# Reading the interface of a minibinder for L-dopachrome isomerase

Target, L-dopachrome isomerase from Panagrolaimidae: MPVVVFSTDRQLPKEFDQKFVEFLGKTLNKPPENIFVKINDNQRLTLGGTQSPQGTAILEIKAVGIFNPVSNAEFSQKISEHLSEEIQIPPQRILIEFIDLNPSFVGKAGTTIEKLLSRQ

Starting binder, 90 residues: SLRREVEDNHAEFRRAMPAFLRKAGGLGEPTEGERPFAALPPDERTRVVEAILARGRRLDAALAEEGVDDAEALRKAKNTIEVSEIFLSI

Computed backbone of the complex, before any changes:
């Protein structure tokens, strides 16, 4: 279950959330129903010590076993293009953090992903 | 036999997981001789588990239709579906 936290100073339209989850599903090759997304719009964000009328965004993507330097560059390009098209934030004002999760450090269903996958 | 197919499908999932979990846990790359599942690209790993899940669902339905009462076969069929769904959810 990828865990995504998206923060932006833009006000987002109602339709953004579903479109974003569907886009992330295609991009990460994960079913949209398995992507946990927290969206924070209208946030106070600064880059370079200032706020910008063009907008700013921070995206944190956490997942098990899909991140490496090559795929991360591709993810960054696709996500920045999507956000620029949908909410007109310049790519240079979008910061993306890719966080590779250890299955033993992810809790789910009262246990860990490692233990769930090790059940026989 | 249906029981053998259930056992084979369950074993396929079980053989794939140890090396994958070591790699994902940062304990190093799979060693020579380990099952190559962990070395597959993420999309290919997904496709492998999707096939295991689809087969598992067919076998579970077949066990029910034939009225099989072998507790171990029933357990393995259910377990294989459950762990495959968990894998595909992460």
């Amino acid at each position: 279950m990828p865990v995504v936290v998206f923060s932006t100073d833009r006000q987002l339209p109602k339709e953004f959330d579903q479109k974003f989850v569907e886009f992330l599903g295609k991009t990460l090759n994960k079913p949209p129903e398995n992507i946990f997304v927290k969206i924070n719009d209208n946030q106070r964000l600064t880059l370079g010590g200032t706020q910008s009328p063009q907008g700013t965004a921070i995206l944190e993507i956490k997942a098990v076993g899909i991140f490496n330097p090559v795929s991360n560059a591709e993810f960054s390009q696709k996500i920045s293009e999507h956000l620029s098209e949908e909410i007109q934030i310049p790519p240079q004002r979008i910061l993306i953090e890719f966080i590779d999760l250890n299955p033993s450090f992810v809790g789910k269903a009262g246990t860990t992903i490692e233990k769930l996958l090790s059940r026989q | 036999s249906l029981r053998r197919e259930v056992e084979d499908n369950h074993a396929e999932f079980r053989r794939a997981m140890p090396a994958f979990l070591r790699k994902a846990g940062g304990l190093g790359e799979p060693t020579e001789g380990e099952r190559p599942f962990a070395a597959l690209p993420p999309d290919e790993r997904t496709r492998v588990v999707e096939a295991i899940l689809a087969r598992g669902r067919r076998l579970d339905a077949a066990l029910a239709e034939e009225g099989v009462d072998d507790a171990e076969a029933l357990r393995k069929a259910k377990n294989t579906i459950e762990v495959s769904e968990i894998f595909l959810s992460i």

The target site includes a helical stretch spanning Ile113 to Ser118, the tail residues Arg119 and Gln120, the amino terminus, and loops around Asn29, Gly65 and Pro103. The binder meets it with helices 1, 3 and 4 and its last residue.

All structures and outcomes here are computed, and none has been tested by experiment. Each variant carries substitutions in the binder and is compared with the parent, the best design so far.

## Phe13 to Asn

What happens when helix 1 trades an aromatic ring for a small amide?

Prediction: The variant is strongly disfavored by the calculation. Phe13 only grazes target Leu117, yet with Asn no reliable pose emerges. So slight a contact hardly explains this; the ring may support the binder's own fold.

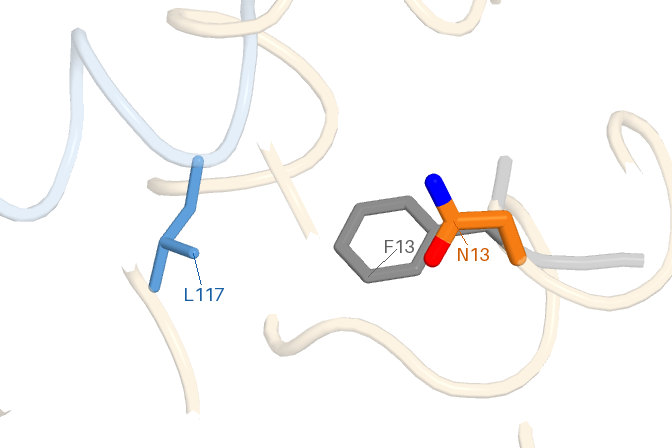
Phe13 to Asn, laid onto the parent's pose near target Leu117, with the old side chain gray, the new one orange and target residues blue. Each close-up shows one of several predicted models, with close polar atoms joined by dashes; a bond that most other predictions lack is treated as absent in the text.

## Gly25 to Ala

Does adding a methyl group in helix 1 matter?

Prediction: The substitution is predicted to be advantageous, and this variant becomes the parent. The backbone hydrogen bond from Gly25 to target Asn102 gives way to light contact with Asn102 and Pro103. The gain may come from a steadier helix, since glycine is unusually flexible.

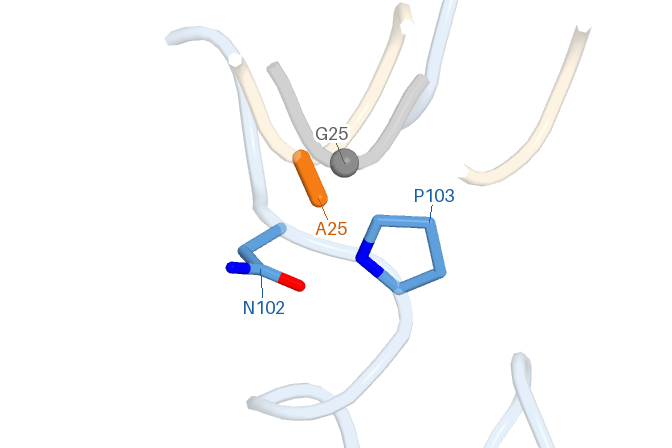
Gly25 to Ala beside target Asn102 and Pro103.

## Thr46 to Lys

How does a long, positive side chain fare in helix 3?

Prediction: It is predicted to be tolerated, with no real change, so the parent stays. Thr46 hardly reaches target Asn29, whereas Lys lies against it and hydrogen-bonds to both its backbone and side chain. Exposed polar bonds may gain little because they replace bonds to water.

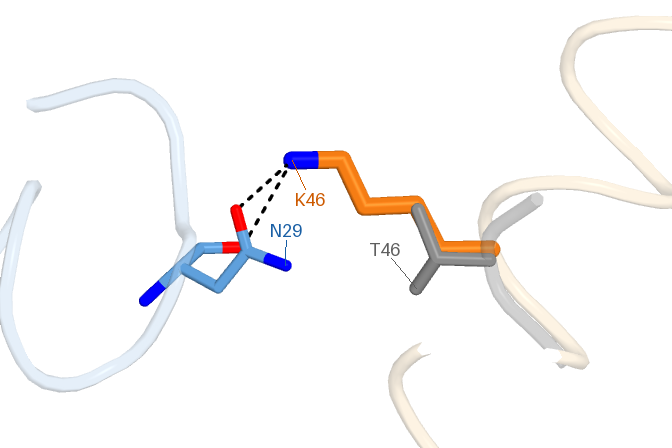
Thr46 to Lys beside target Asn29.

## Pro18 to Asn

What follows from replacing the proline within helix 1?

Prediction: The calculation favors this variant, which becomes the parent. Neither residue keeps steady contact with the target, but binder Arg14 and Leu21 now pack against target Ser118, and binder Phe20 against target Leu117. Proline interrupts helical hydrogen bonding, so removing it plausibly lets the helix settle against the site.

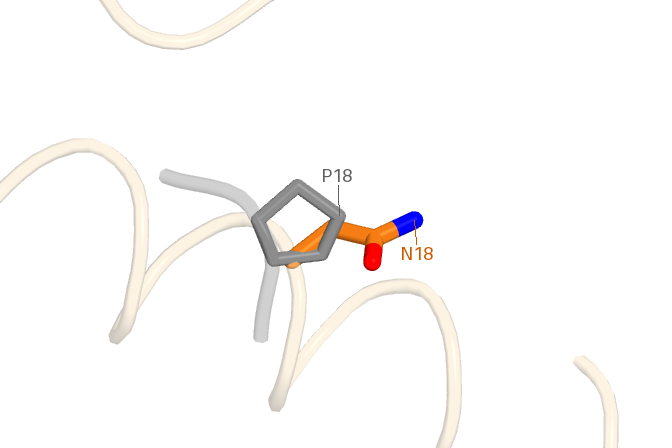
Pro18 to Asn, with no target residue close enough to draw.

## Pro42 to Tyr and Ile86 to Trp

What do two large aromatics do in helices 3 and 4?

Prediction: The pair is predicted to be severely damaging. In the parent, Pro42 rests on target Ile66, and Ile86 on target Leu116 and Leu117. The variant has no dependable pose. Crowding is a likely cause, but either substitution could be responsible.

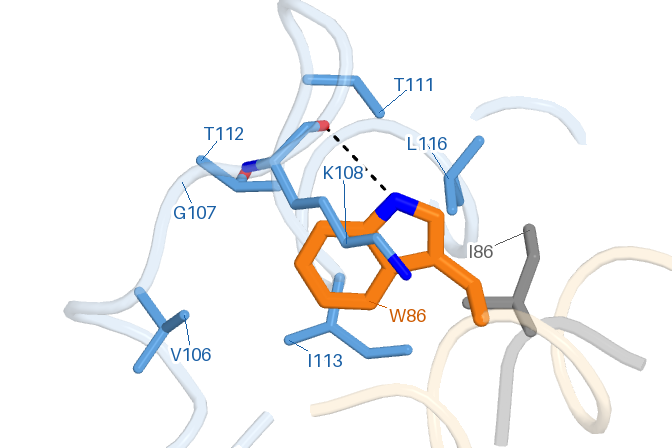
Ile86 to Trp among target residues including Lys108, Ile113 and Leu116.

## Arg14 to Glu and Asp43 to Glu

What if a charge is reversed in helix 1 and an acid lengthened in helix 3?

Prediction: This variant is disfavored by the calculation. Arg14 hydrogen-bonds to the backbone of target Leu117 and packs against Ser118 and Gln120; Glu14 keeps only the Gln120 contact. Asp43 packs and hydrogen-bonds with target Asn29, which Glu43 merely brushes. Both losses could contribute.

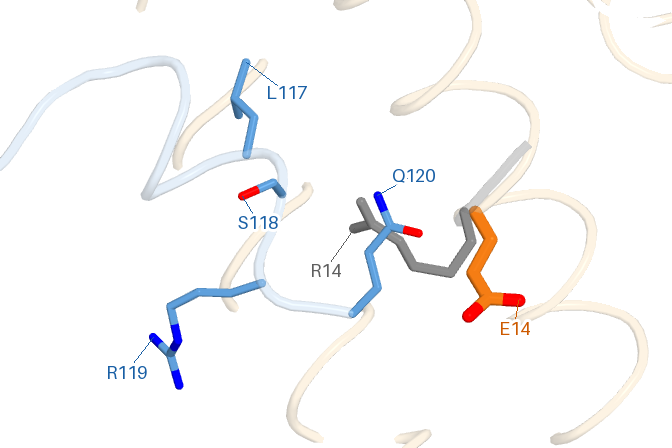
Arg14 to Glu near target Leu117, Ser118, Arg119 and Gln120.

## Leu21 to Tyr and Asp43 to Glu

How does the longer acid fare alongside a new aromatic in helix 1?

Prediction: The calculation strongly disfavors the combination. Leu21 fits against target Pro103, Glu114, Leu117 and Ser118, while Tyr retains only Pro103, and binder Met17 loses its packing on Leu117. Glu43 again gives up the hydrogen bond to target Asn29. The rigid ring may fit poorly, though its effect is not isolated.

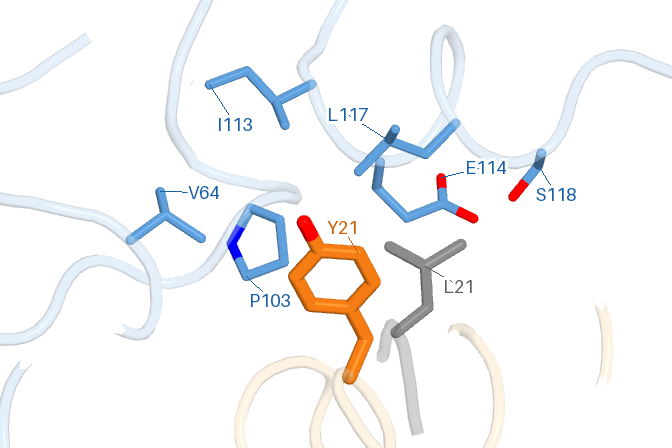
Leu21 to Tyr near target Pro103, Glu114, Leu117 and Ser118.

## Phe87 to Met

Can a flexible hydrophobic chain stand in for a ring in helix 4?

Prediction: The substitution is predicted to be damaging. Both residues pack against target Leu117, although binder Asp43 loses its packing on target Asn29. Methionine may fill the space less firmly than a broad, rigid ring.

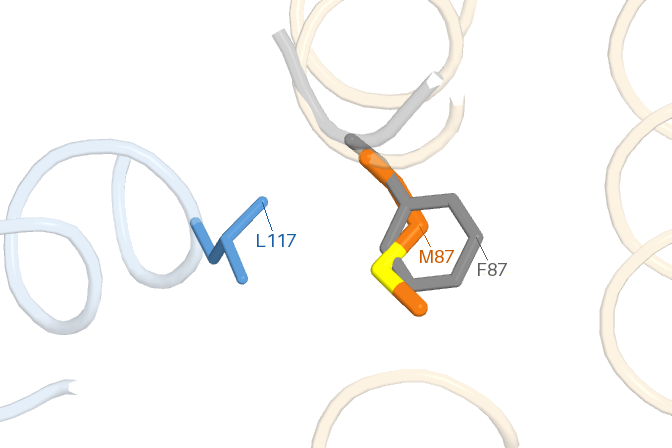
Phe87 to Met beside target Leu117.

## Pro41 to Thr and Thr46 to Lys

What happens when the lysine returns with a substitution in the loop before helix 3?

Prediction: Together they are predicted to be advantageous, and the variant becomes the parent. Position 41 has no steady target contact before or after. Unlike Thr46, Lys46 packs against target Asn29 and bonds to its backbone and side chain. Meanwhile, binder Asp43 stops packing on Asn29, and binder Arg45 loses its backbone bond to target Gly65.

Lysine alone made no difference in an earlier parent. Thr41 may help position the helix, but neither substitution can be credited separately.

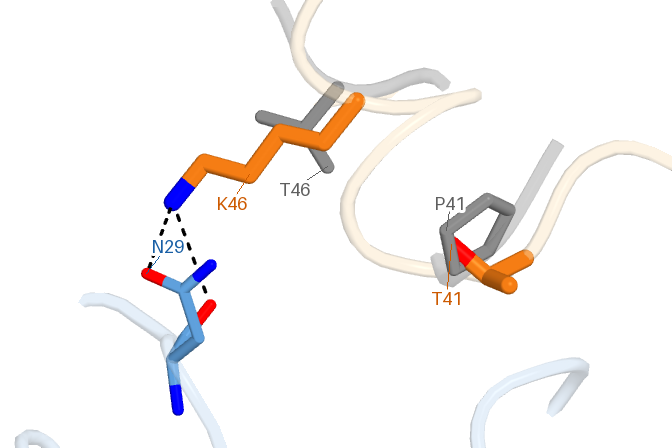
Thr46 to Lys and Pro41 to Thr, with target Asn29.

## Phe20 to Met

How does methionine fare in place of this helix 1 ring?

Prediction: It is disfavored by the calculation. Phe20 spans target Val64, Gly65 and Leu117, whereas Met only skims Leu117. Binder Ala25 also loses its packing on target Pro103. The ring seems to bridge the target's loop and helix as a narrower chain cannot.

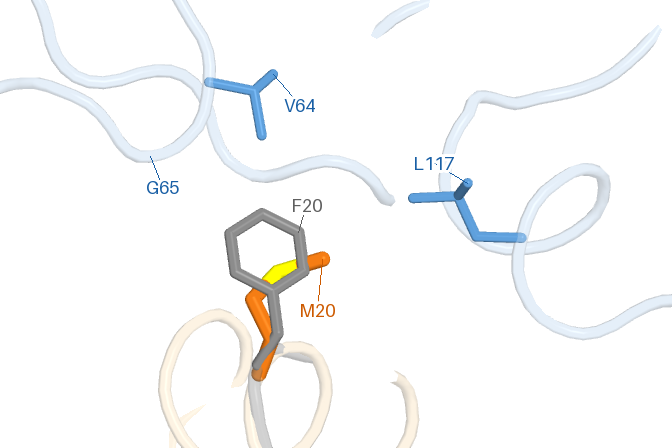
Phe20 to Met near target Val64, Gly65 and Leu117.

## Phe20 to Ile

And what of a branched side chain at the same position?

Prediction: This variant is predicted to be highly damaging. Ile makes no lasting target contact, and binder Ala25 again loses its packing on target Pro103. Binder Arg45 regains its bond to the backbone of target Gly65, without compensating. Shorter than Phe or Met, isoleucine probably lacks the reach.

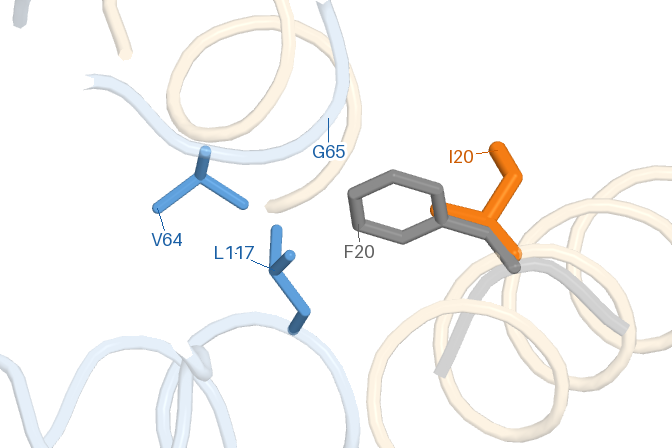
Phe20 to Ile near target Val64, Gly65 and Leu117.

## Phe13 to Ile

What does a nonpolar replacement do at position 13?

Prediction: The calculation disfavors it. Neither residue steadily touches the target, and binder Arg14 even gains a hydrogen bond to the backbone of target Arg119, so contacts do not explain the loss. A role within the binder would fit both substitutions here, with Ile preserving more hydrophobic packing than Asn.

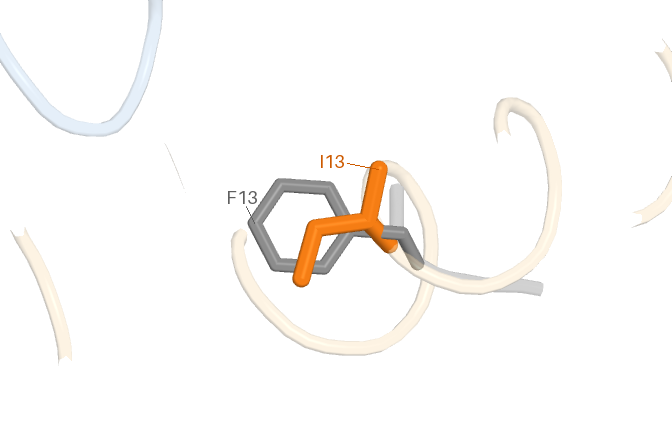
Phe13 to Ile, with no target residue close enough to draw.

## Ala25 to Ser

Does a hydroxyl group at this helix 1 position change anything?

Prediction: Serine is predicted to be tolerated, leaving the outcome about level and the parent in place. Packing on target Pro103 softens to glancing contact with Asn102 and Pro103. Either small side chain may restrain the backbone better than glycine.

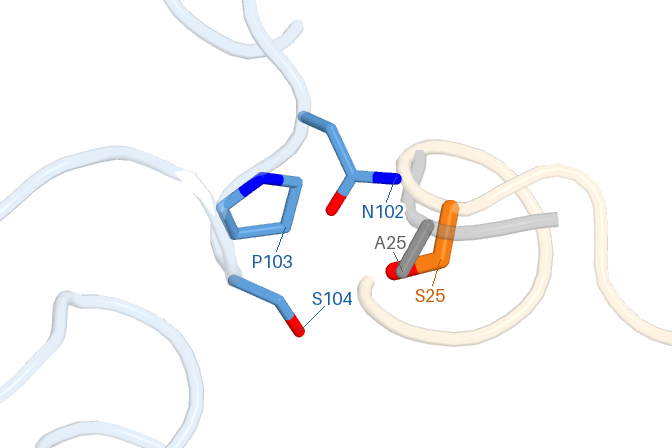
Ala25 to Ser near target Asn102, Pro103 and Ser104.

## Arg14 to Glu

What does this charge reversal do alone?

Prediction: On its own, it is predicted to be damaging. The backbone bond to target Leu117 and the packing on Ser118 disappear, leaving faint contact with Gln120. Arginine can donate hydrogen bonds to carbonyls exposed at a helix end. Glutamate cannot, which probably explains the loss and may account for part of the earlier paired result.

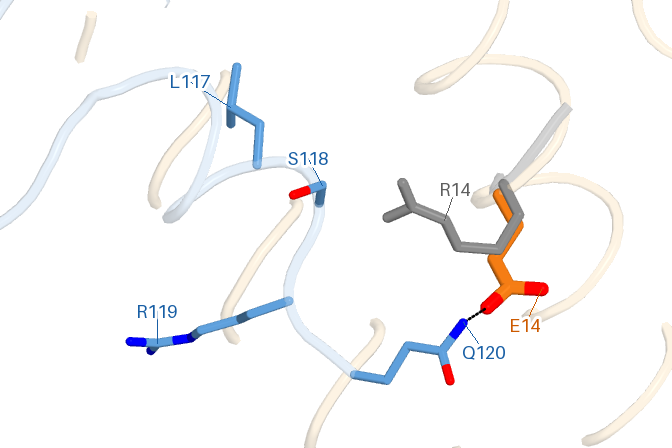
Arg14 to Glu near target Leu117, Ser118, Arg119 and Gln120.

## Ala24 to Leu and Lys46 to Tyr

How do bulkier residues fare at these positions in helices 1 and 3?

Prediction: The pair is heavily disfavored by the calculation. Leu24 keeps alanine's contact with target Pro103 and adds Val64 and Gly65. Tyr46 abandons all of lysine's interactions with target Asn29 and just grazes Pro31. Crowding at 24, lost bonds at 46, or both could be responsible.

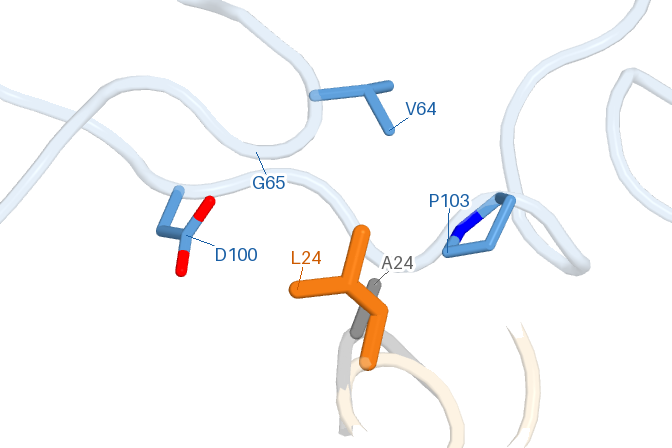
Ala24 to Leu near target Val64, Gly65, Asp100 and Pro103.

## Phe87 to Leu

Can leucine take the place of the helix 4 ring?

Prediction: This substitution is predicted to be very damaging. Leu still packs against target Leu117, so the contacts alone offer no explanation. Together with the methionine result, it suggests that the ring's size and shape matter beyond hydrophobicity.

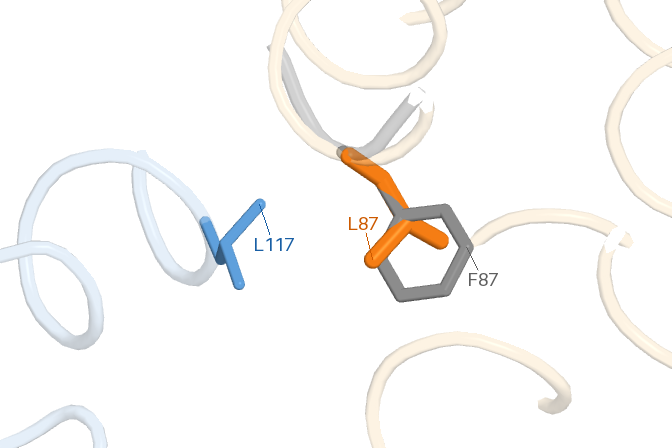
Phe87 to Leu beside target Leu117.

## What the target wants from a binder

The best design carries Pro18 to Asn, Gly25 to Ala, Pro41 to Thr and Thr46 to Lys. The calculation favors it by a wide margin over the start, and its predicted interface is confident.

Final binder: SLRREVEDNHAEFRRAMNAFLRKAAGLGEPTEGERPFAALTPDERKRVVEAILARGRRLDAALAEEGVDDAEALRKAKNTIEVSEIFLSI

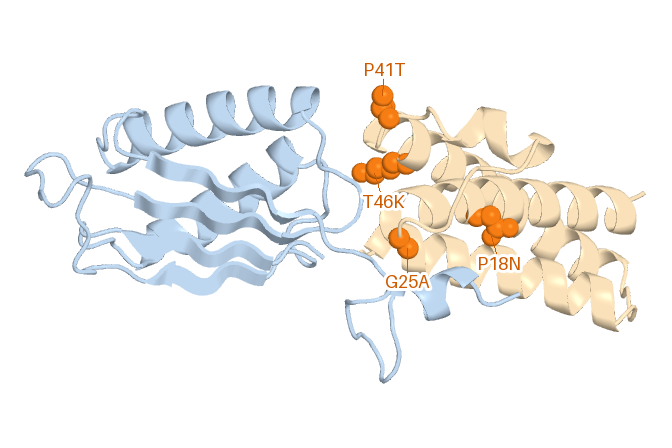
The final complex, with the target pale blue, the binder pale orange and side chains that differ from the start as orange spheres.

The predictions favor a hydrophobic cluster around target Leu117, built from binder Met17, Phe20, Leu21, Val83, Ile86 and Phe87. They prefer phenylalanine at 20 and 87, and also at 13, away from steady contact. Small binder residues at 24 and 25 sit against target Pro103, with Ala or Ser suiting 25.

Around this cluster, the predictions favor a long hydrogen-bond donor, binder Arg14, at the end of the target helix. Binder Asp43 and Lys46 engage target Asn29. Binder Arg75, Asn79 and Ile90 hold the target's termini in the model, though they were never varied.

The calculations argue against proline at binder position 18, glycine at 25, glutamate at 14 and smaller replacements for the three phenylalanines. Extra bulk at 21, 24, 42 or 86, Glu43 and Tyr46 are also suspect, but appear only in disfavored pairs.